Client: The target is the bacterial 16S rRNA (guanine(966)-N(2))-methyltransferase RsmD.

Target sequence: MSLRISGNRQLKTLPGRDTRPTSGRVREAVFNIWQGKITDCRWLDLCAGTGSMGAEALCRGANYVIGIEQSSRACTIIQQNWQKIAKPEQQFQVLRGDVLKRLKTLAGQQFDRIYFDPPYASGLYQPVLEAIALYHLLHPEGELAVEYDPALWQPQALPGLEICRQKIYGNTTLAFYTRESGVGSRESEEK

Starting minibinder: MTYEERIAMLKQTMTTVLDIIDGVVANKGLSDETKLEMLNAPRERYNELSDQLQEAEEALAAEQ

Modelled complex:
Amino acid sequence: MSLRISGNRQLKTLPGRDTRPTSGRVREAVFNIWQGKITDCRWLDLCAGTGSMGAEALCRGANYVIGIEQSSRACTIIQQNWQKIAKPEQQFQVLRGDVLKRLKTLAGQQFDRIYFDPPYASGLYQPVLEAIALYHLLHPEGELAVEYDPALWQPQALPGLEICRQKIYGNTTLAFYTRESGVGSRESEEK
Amino acid sequence: MTYEERIAMLKQTMTTVLDIIDGVVANKGLSDETKLEMLNAPRERYNELSDQLQEAEEALAAEQ
């Protein structure tokens, strides 16, 4: 089973990972919004699935791509897909495991683009967003995109992060966050 | 040692590494630069333990 991305590249997929009705349209929308922002960026792919978002980032010149995915089978597929696409000057890493535990191991590393697409009913949205702020994972000029079902979760501003835009694609919505100027630094230091 | 016992030991050790990371992050006496330097080793150790855990989990699955 395969999926086509930029440059007519084909990726391996798993049933149910990249077969949601909106996944291709959402991917295209994210990279249109972030056009011109991917070259030489550091990309973090949370709950990476089979790696289609990170693969597109690599195709567009991301310098360094990290994916976090809990499923061992999905991690193998991500590794295969990114290895096929990455050029010698590009680096990537696939981290198997629980997303909250793996985020701790990235503390202090800053990413220009973060994509977060957990299982919609998972309860991971708030804890992961708080961890991104706590561990300073989003570069001050970076953006984070969260894919969600608005019937199951509604985004809100967090200390350290603020919503800058939202885009609706049928039953799927993207919320985009940037670093909150000034306020998040004070709260991180106190707690 | 059984694979179940090795898996449990690896998970316990990984928890200890996460605790070390939490301690570095929370230490107000360290500069951000010093924290970044100190976090490299436990991150690498966690990655090594994760690989060993996966190998043990695959070995256990192969026995069943």
């Amino acid at each position: 089973m395969s999926l086509r991305i930029s440059g007519n590249r084909q990726l391996k997929t798993l049933p149910g990972r990249d077969t949601r009705p909106t996944s291709g349209r959402v991917r295209e929308a994210v990279f249109n919004i972030w056009q011109g922002k991917i070259t030489d960026c550091r990309w973090l792919d949370l709950c990476a699935g089979t790696g289609s978002m990170g693969a597109e980032a690599l195709c567009r010149g991301a310098n360094y791509v990290i994916g976090i995915e809990q499923s061992s089978r999905a991690c193998t597929i991500i590794q295969q897909n990114w290895q096929k696409i990455a050029k010698p000057e590009q680096q990537f890493q696939v981290l198997r495991g629980d997303v909250l535990k793996r985020l701790k191991t990235l503390a202090g590393q800053q990413f220009d683009r973060i994509y977060f697409d957990p299982p919609y009913a998972s309860g991971l949205y708030q804890p992961v967003l708080e961890a991104i702020a706590l561990y300073h994972l989003l570069h001050p000029e970076g953006e984070l995109a969260v894919e969600y079902d608005p019937a199951l979760w509604q985004p809100q501003a967090l200390p350290g992060l603020e919503i800058c835009r939202q885009k609706i694609y049928g039953n799927t919505t993207l919320a985009f966050y940037t670093r909150e100027s000034g306020v998040g630094s004070r709260e991180s230091e106190e707690k | 040692m059984t694979y179940e016992e090795r898996i449990a030991m690896l998970k316990q050790t990984m928890t200890t590494v996460l605790d070390i990371i939490d301690g570095v992050v929370a230490n107000k006496g360290l500069s951000d630069e010093t924290k970044l330097e100190m976090l490299n080793a436990p991150r690498e150790r966690y990655n090594e333990l994760s690989d060993q855990l996966q190998e043990a989990e695959e070995a256990l699955a192969a026995e069943q």

Consultant: Nothing here is measured; every structure and every effect on binding is a model's prediction.

Client: Consider Tyr46Gln, in the binder's second helix, where the tyrosine packs against the target's Arg102 and Thr105. Does it raise, lower or preserve binding?

Consultant: It lowers predicted binding sharply, and the variant finds no reliable placement on the target. Glutamine probably cannot replace the broad surface that an aromatic ring lays against those side chains. The starting design remains the incumbent, our best so far.

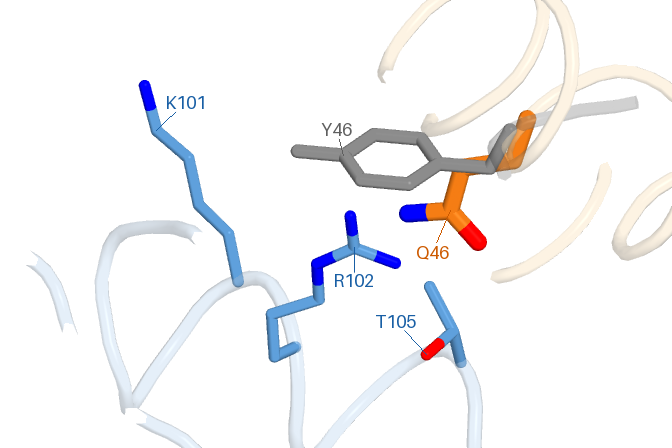
Tyr46Gln overlaid on the earlier pose near target Lys101, Arg102 and Thr105, with the old side chain gray, the new one orange and target residues blue. Throughout, dashed lines are the polar contacts of just the one model drawn; the text follows the consensus of the predictions, so the two can differ.

Client: Thr15, in the binder's first helix, has no stable contact with the target. What is the net effect of Thr15Asp?

Consultant: A net gain in predicted binding. The aspartate forms a salt bridge with target Lys101, and binder Arg43 gains a hydrogen bond to the backbone of target Ala107. Pairing an acid with a nearby lysine is the likely benefit. This variant becomes the incumbent.

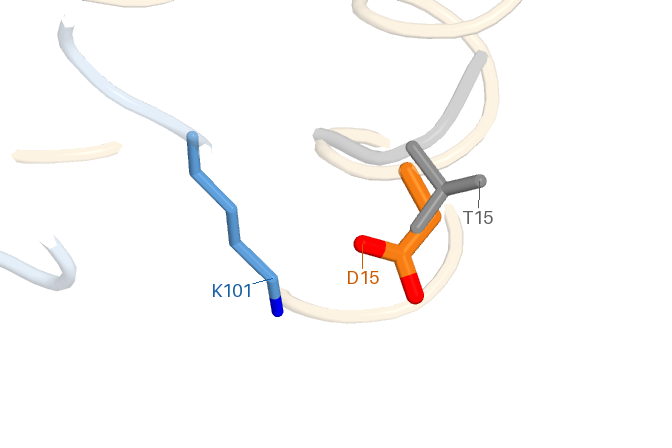
Thr15Asp with target Lys101.

Client: Binder Leu39, in the second helix, rests on Ala107 in a target loop. Which direction does binding move with Leu39Ser?

Consultant: Steeply downward, in the prediction. Serine makes no lasting contact, and binder Arg43 loses its bond to Ala107. Binder Leu36 and Gln54 pick up packing against target Gln109 and Arg96, respectively, but that apparently cannot make up for the missing hydrophobic cover. Leucine stays.

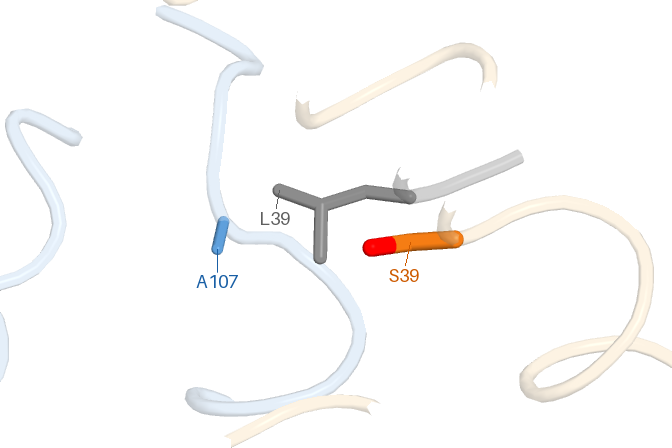
Leu39Ser with target Ala107.

Client: Consider Arg43Glu, one turn along. The arginine packs on target Thr105 and hydrogen-bonds to the backbones of Thr105 and Ala107. Is binding raised, lowered or preserved?

Consultant: The model has it greatly lowered, with no dependable bound arrangement. Glutamate cannot donate those hydrogen bonds, and its negative charge may be unwelcome beside backbone carbonyl oxygens. The mutation is dropped.

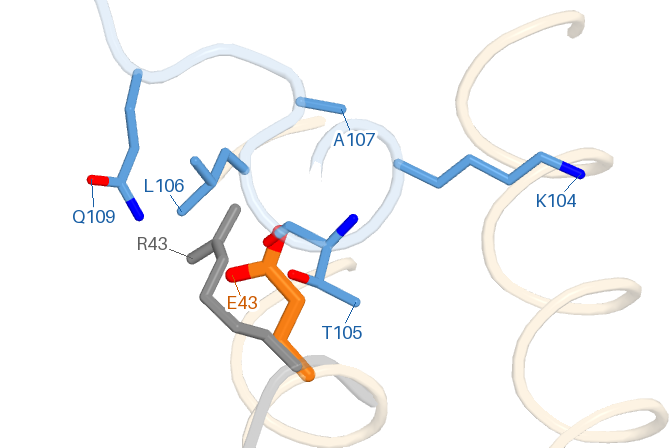
Arg43Glu overlaid on the earlier pose near target Lys104, Thr105, Leu106, Ala107 and Gln109.

Client: Pro42 lies within the binder's second helix and makes no consistent target contact. What is the net effect of Pro42Ala?

Consultant: A predicted gain, so Ala42 joins Asp15 in the incumbent. The contacts do not explain it: alanine does not engage the target either, and binder Arg43 loses both backbone hydrogen bonds. Proline disrupts helices while alanine favors them, so a better-formed helix is a plausible cause.

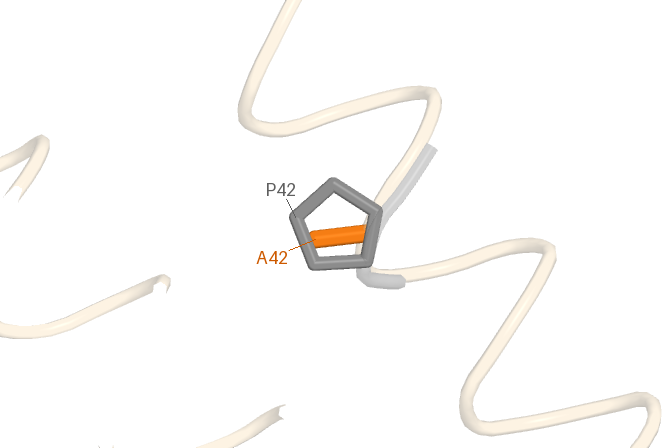
Pro42Ala, with no target residue close enough to be drawn.

Client: Binder Arg43 now packs against target Thr105 and Gln109. Which way does binding move with Arg43Ser?

Consultant: Nowhere; predicted binding stays about flat. Serine gives up the packing but hydrogen-bonds to the backbone of Thr105. With Ala42 in place, neither arginine's length nor its charge seems essential. The incumbent keeps Arg43.

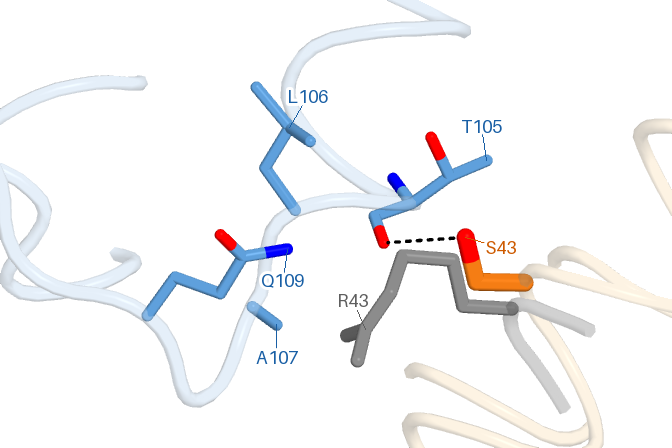
Arg43Ser with target Thr105, Leu106, Ala107 and Gln109.

Client: Consider Ile21Lys, in the binder's first helix, where isoleucine sits against target Lys104 and Thr105. Does it raise, lower or preserve binding?

Consultant: It lowers computed binding drastically, and the binder no longer settles convincingly on the target. The mutation probably spoils a nonpolar contact while bringing a positive charge close to Lys104. Isoleucine is retained.

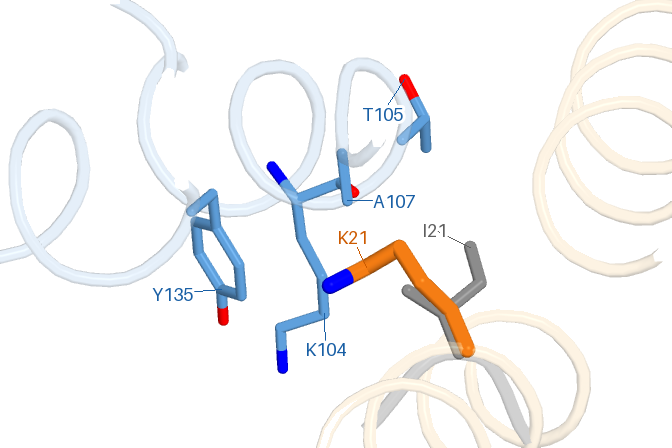
Ile21Lys overlaid on the earlier pose near target Lys104, Thr105, Ala107 and Tyr135.

Client: Leu30, in the loop between the binder's helices, has no steady hold on the target. What is the net effect of Leu30Ile?

Consultant: No net effect is predicted. Isoleucine also stays off the target, as seems reasonable for a conservative swap outside the interface. The incumbent stands.

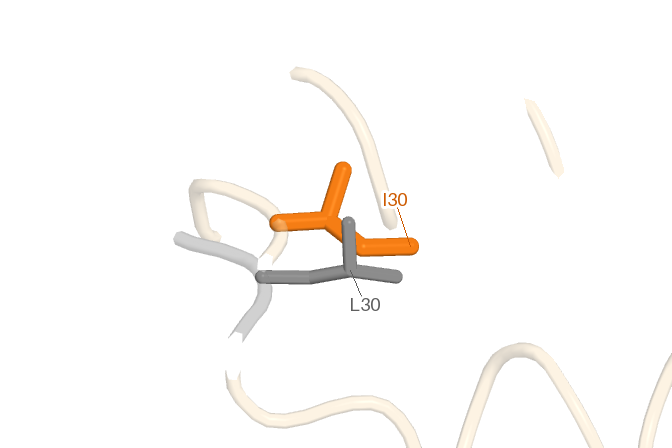
Leu30Ile, with no target residue near enough to show.

Client: This step returns to binder Leu39, which packs on target Ala107. Which direction does binding move with Leu39Asn?

Consultant: Far downward, by the model. Asparagine only grazes target Thr105 and Ala107, although binder Arg43 regains its bond to the Thr105 backbone. Asparagine is close to leucine in size, so together with serine it suggests that this spot needs nonpolar surface as well as bulk. Leucine stays again.

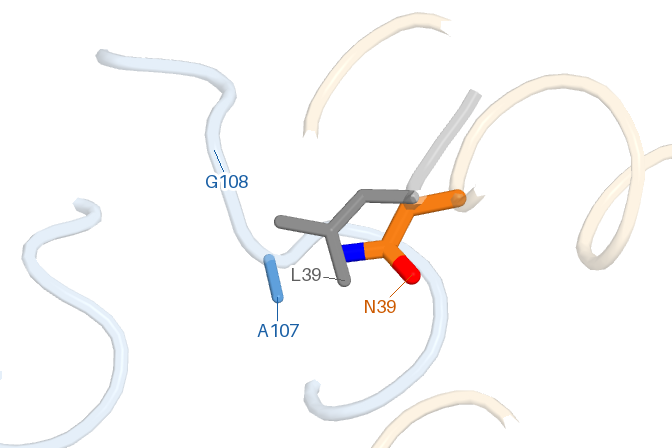
Leu39Asn with target Ala107 and Gly108.

Client: Consider Gly29Asp, in the binder's loop, where glycine makes no regular target contact. Is binding raised, lowered or preserved?

Consultant: Essentially preserved, in the prediction. The aspartate finds no partner on the target, which suggests that added negative charge does little unless it reaches one. It is not carried forward.

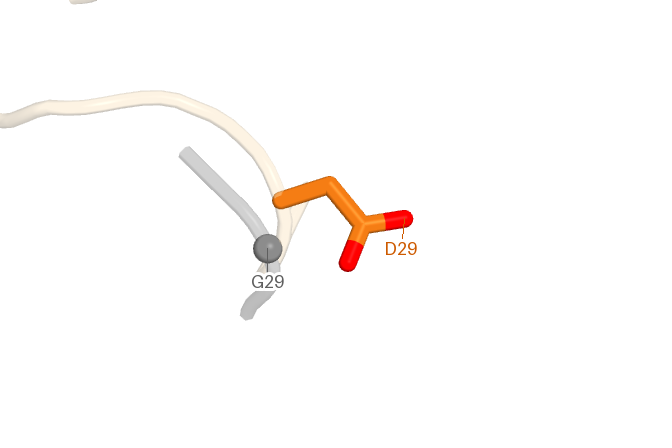
Gly29Asp, with no target residue close enough to be drawn.

Client: What is the net effect of Arg43Met, replacing the binder arginine that lies against target Thr105 and Gln109?

Consultant: Little or none on predicted binding. Methionine packs on target Thr105 and Leu106, while binder Asp22 and Val25 lose their contacts with target Tyr135. This position seems to accept quite different neutral side chains. Only the acidic one fared badly, though that was with Pro42 still present. The incumbent is unchanged.

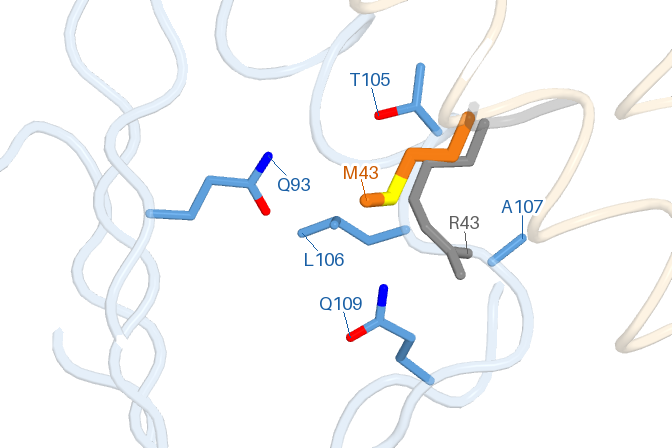
Arg43Met with target Gln93, Thr105, Leu106, Ala107 and Gln109.

Client: Leu18, in the binder's first helix, packs against target Lys101 and Lys104. Which way does binding move with Leu18Tyr?

Consultant: Sharply downward, as modelled. Tyrosine touches both lysines too, but binder Asp15 loses its salt bridge to Lys101, and binder Asp22 loses its hydrogen bond to target Tyr135. The larger ring may disturb the fit of its neighbors on either side. We keep leucine.

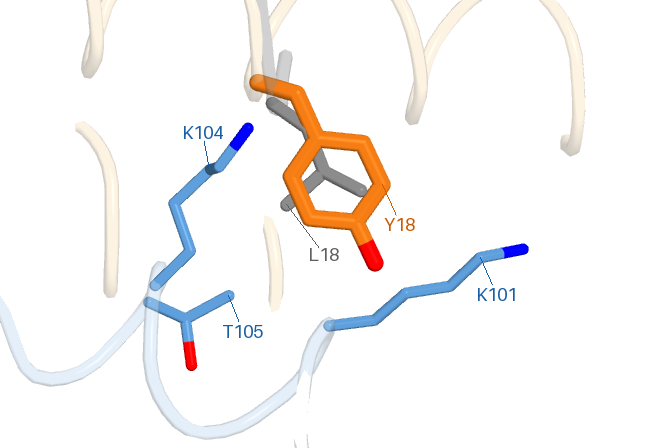
Leu18Tyr with target Lys101, Lys104 and Thr105.

Client: Consider Asp22Glu, on the same helix. The aspartate packs and forms a salt bridge with target Lys104, and hydrogen-bonds to target Tyr135. Does the mutation raise, lower or preserve binding?

Consultant: It roughly preserves predicted binding. Glutamate keeps both interactions with Lys104 but loses the bond to Tyr135, implying that this bond is dispensable and either acid suits the lysine. Asp22 remains.

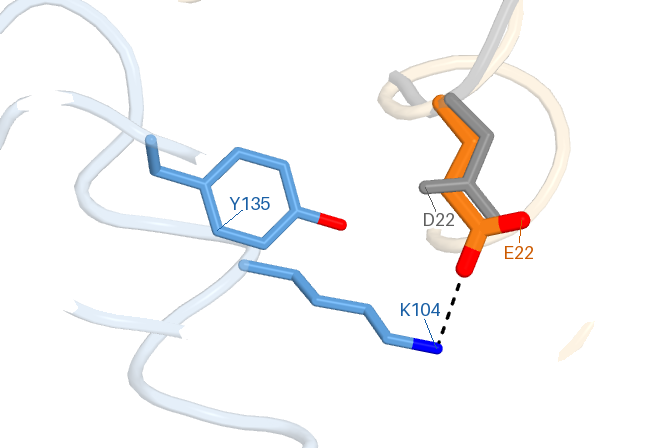
Asp22Glu with target Lys104 and Tyr135.

Client: Val25, further along that helix, packs on target Tyr135. What is the net effect of Val25Leu?

Consultant: A net gain in computed binding. Leucine keeps the Tyr135 contact and also reaches target Ala107. The extra hydrophobic packing seems to outweigh the loss of binder Asp22's hydrogen bond to Tyr135. Leu25 joins Asp15 and Ala42 in the incumbent.

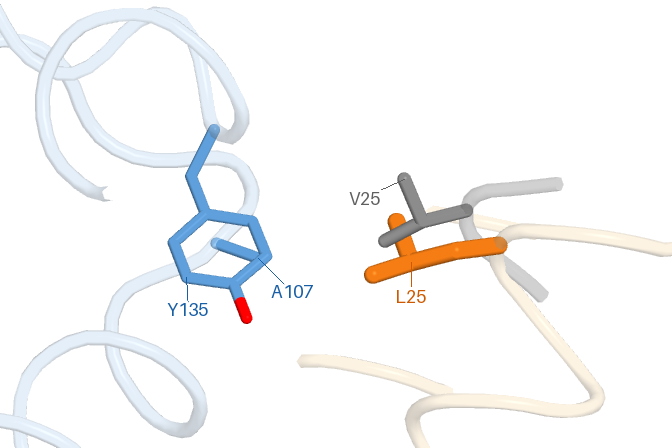
Val25Leu with target Ala107 and Tyr135.

Client: Which direction does binding move with Leu39Met, where the binder's leucine covers target Ala107?

Consultant: Downward in the prediction, though less steeply than with serine or asparagine. Methionine still packs on Ala107, and binder Arg43 gains a bond to the target's Thr105 backbone, but binder Leu36 loses contact with target Gly108. Nonpolar character probably limits the damage, with leucine's branched shape fitting better. The incumbent stands.

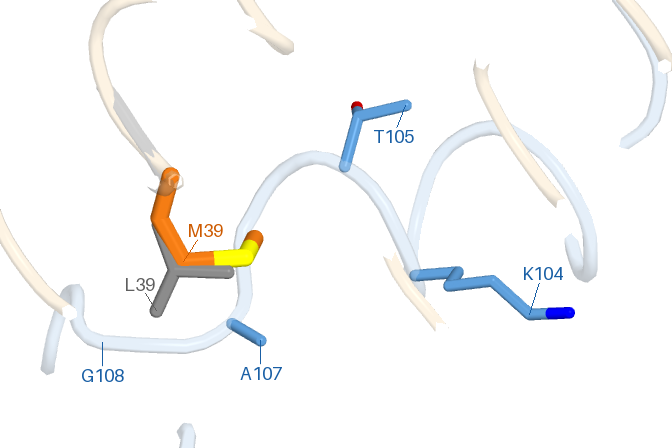
Leu39Met with target Lys104, Thr105, Ala107 and Gly108.

Client: Consider Asn47Arg, in the binder's second helix, where asparagine hydrogen-bonds to target Arg102. Is binding raised, lowered or preserved?

Consultant: Predicted binding is much lower. The new arginine holds no steady contact, and the binder shifts on the target. Replacing a hydrogen-bond acceptor with a long, positive side chain probably sets up repulsion with Arg102. The mutation is rejected.

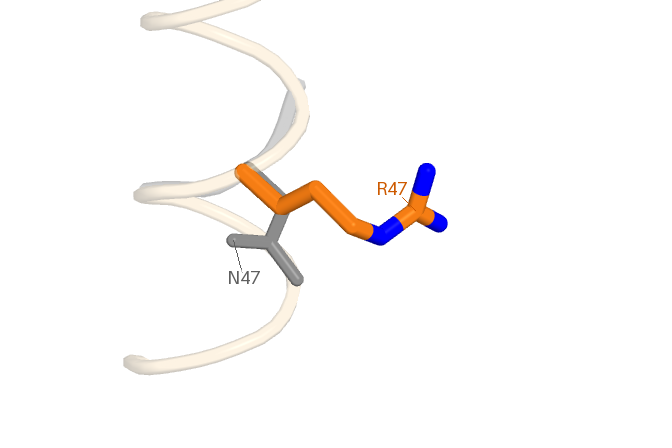
Asn47Arg with the old binder overlaid on the new pose, and no target residue close enough to be drawn.

Client: Which design comes out best overall?

Consultant: The one carrying Thr15Asp, Val25Leu and Pro42Ala. It is predicted to bind far better than the starting design, and its interface is modelled with confidence.

Final sequence: MTYEERIAMLKQTMDTVLDIIDGVLANKGLSDETKLEMLNAARERYNELSDQLQEAEEALAAEQ

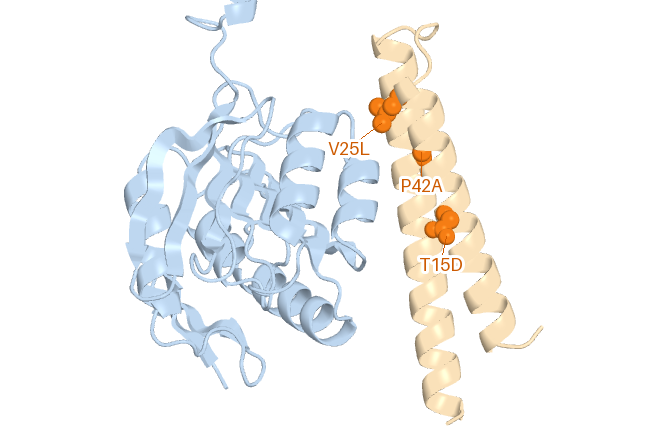
The final complex, with the target pale blue, the binder pale orange and side chains that differ from the start as orange spheres.

Client: What does this target want from a binder?

Consultant: The predictions favor a snug nonpolar face, bordered by partners for the target's positive charges. On the binder, that means Leu18 and Ile21 against the target helix bearing Lys101, Lys104 and Thr105, Leu25 spanning target Ala107 and Tyr135, and Leu39 over Ala107. Binder Tyr46 supplies an aromatic ring against target Arg102 and Thr105.

Around these, the model favors an acid at binder position 15 for target Lys101, either acid at 22 for Lys104, and asparagine at 47 for Arg102. Binder Leu36 on target Gly108, Ser50 on Arg102 and Glu57 on Arg96 also make contacts, but no step tests them. Alanine is preferred to proline at binder position 42, while 43 accepts arginine, serine or methionine, and the loop swaps at 29 and 30 matter little.

The predictions argue against positive charge at binder positions 21 and 47, an acid at 43, a bulky ring at 18, losing the ring at 46, and replacing leucine at 39, especially with a polar residue.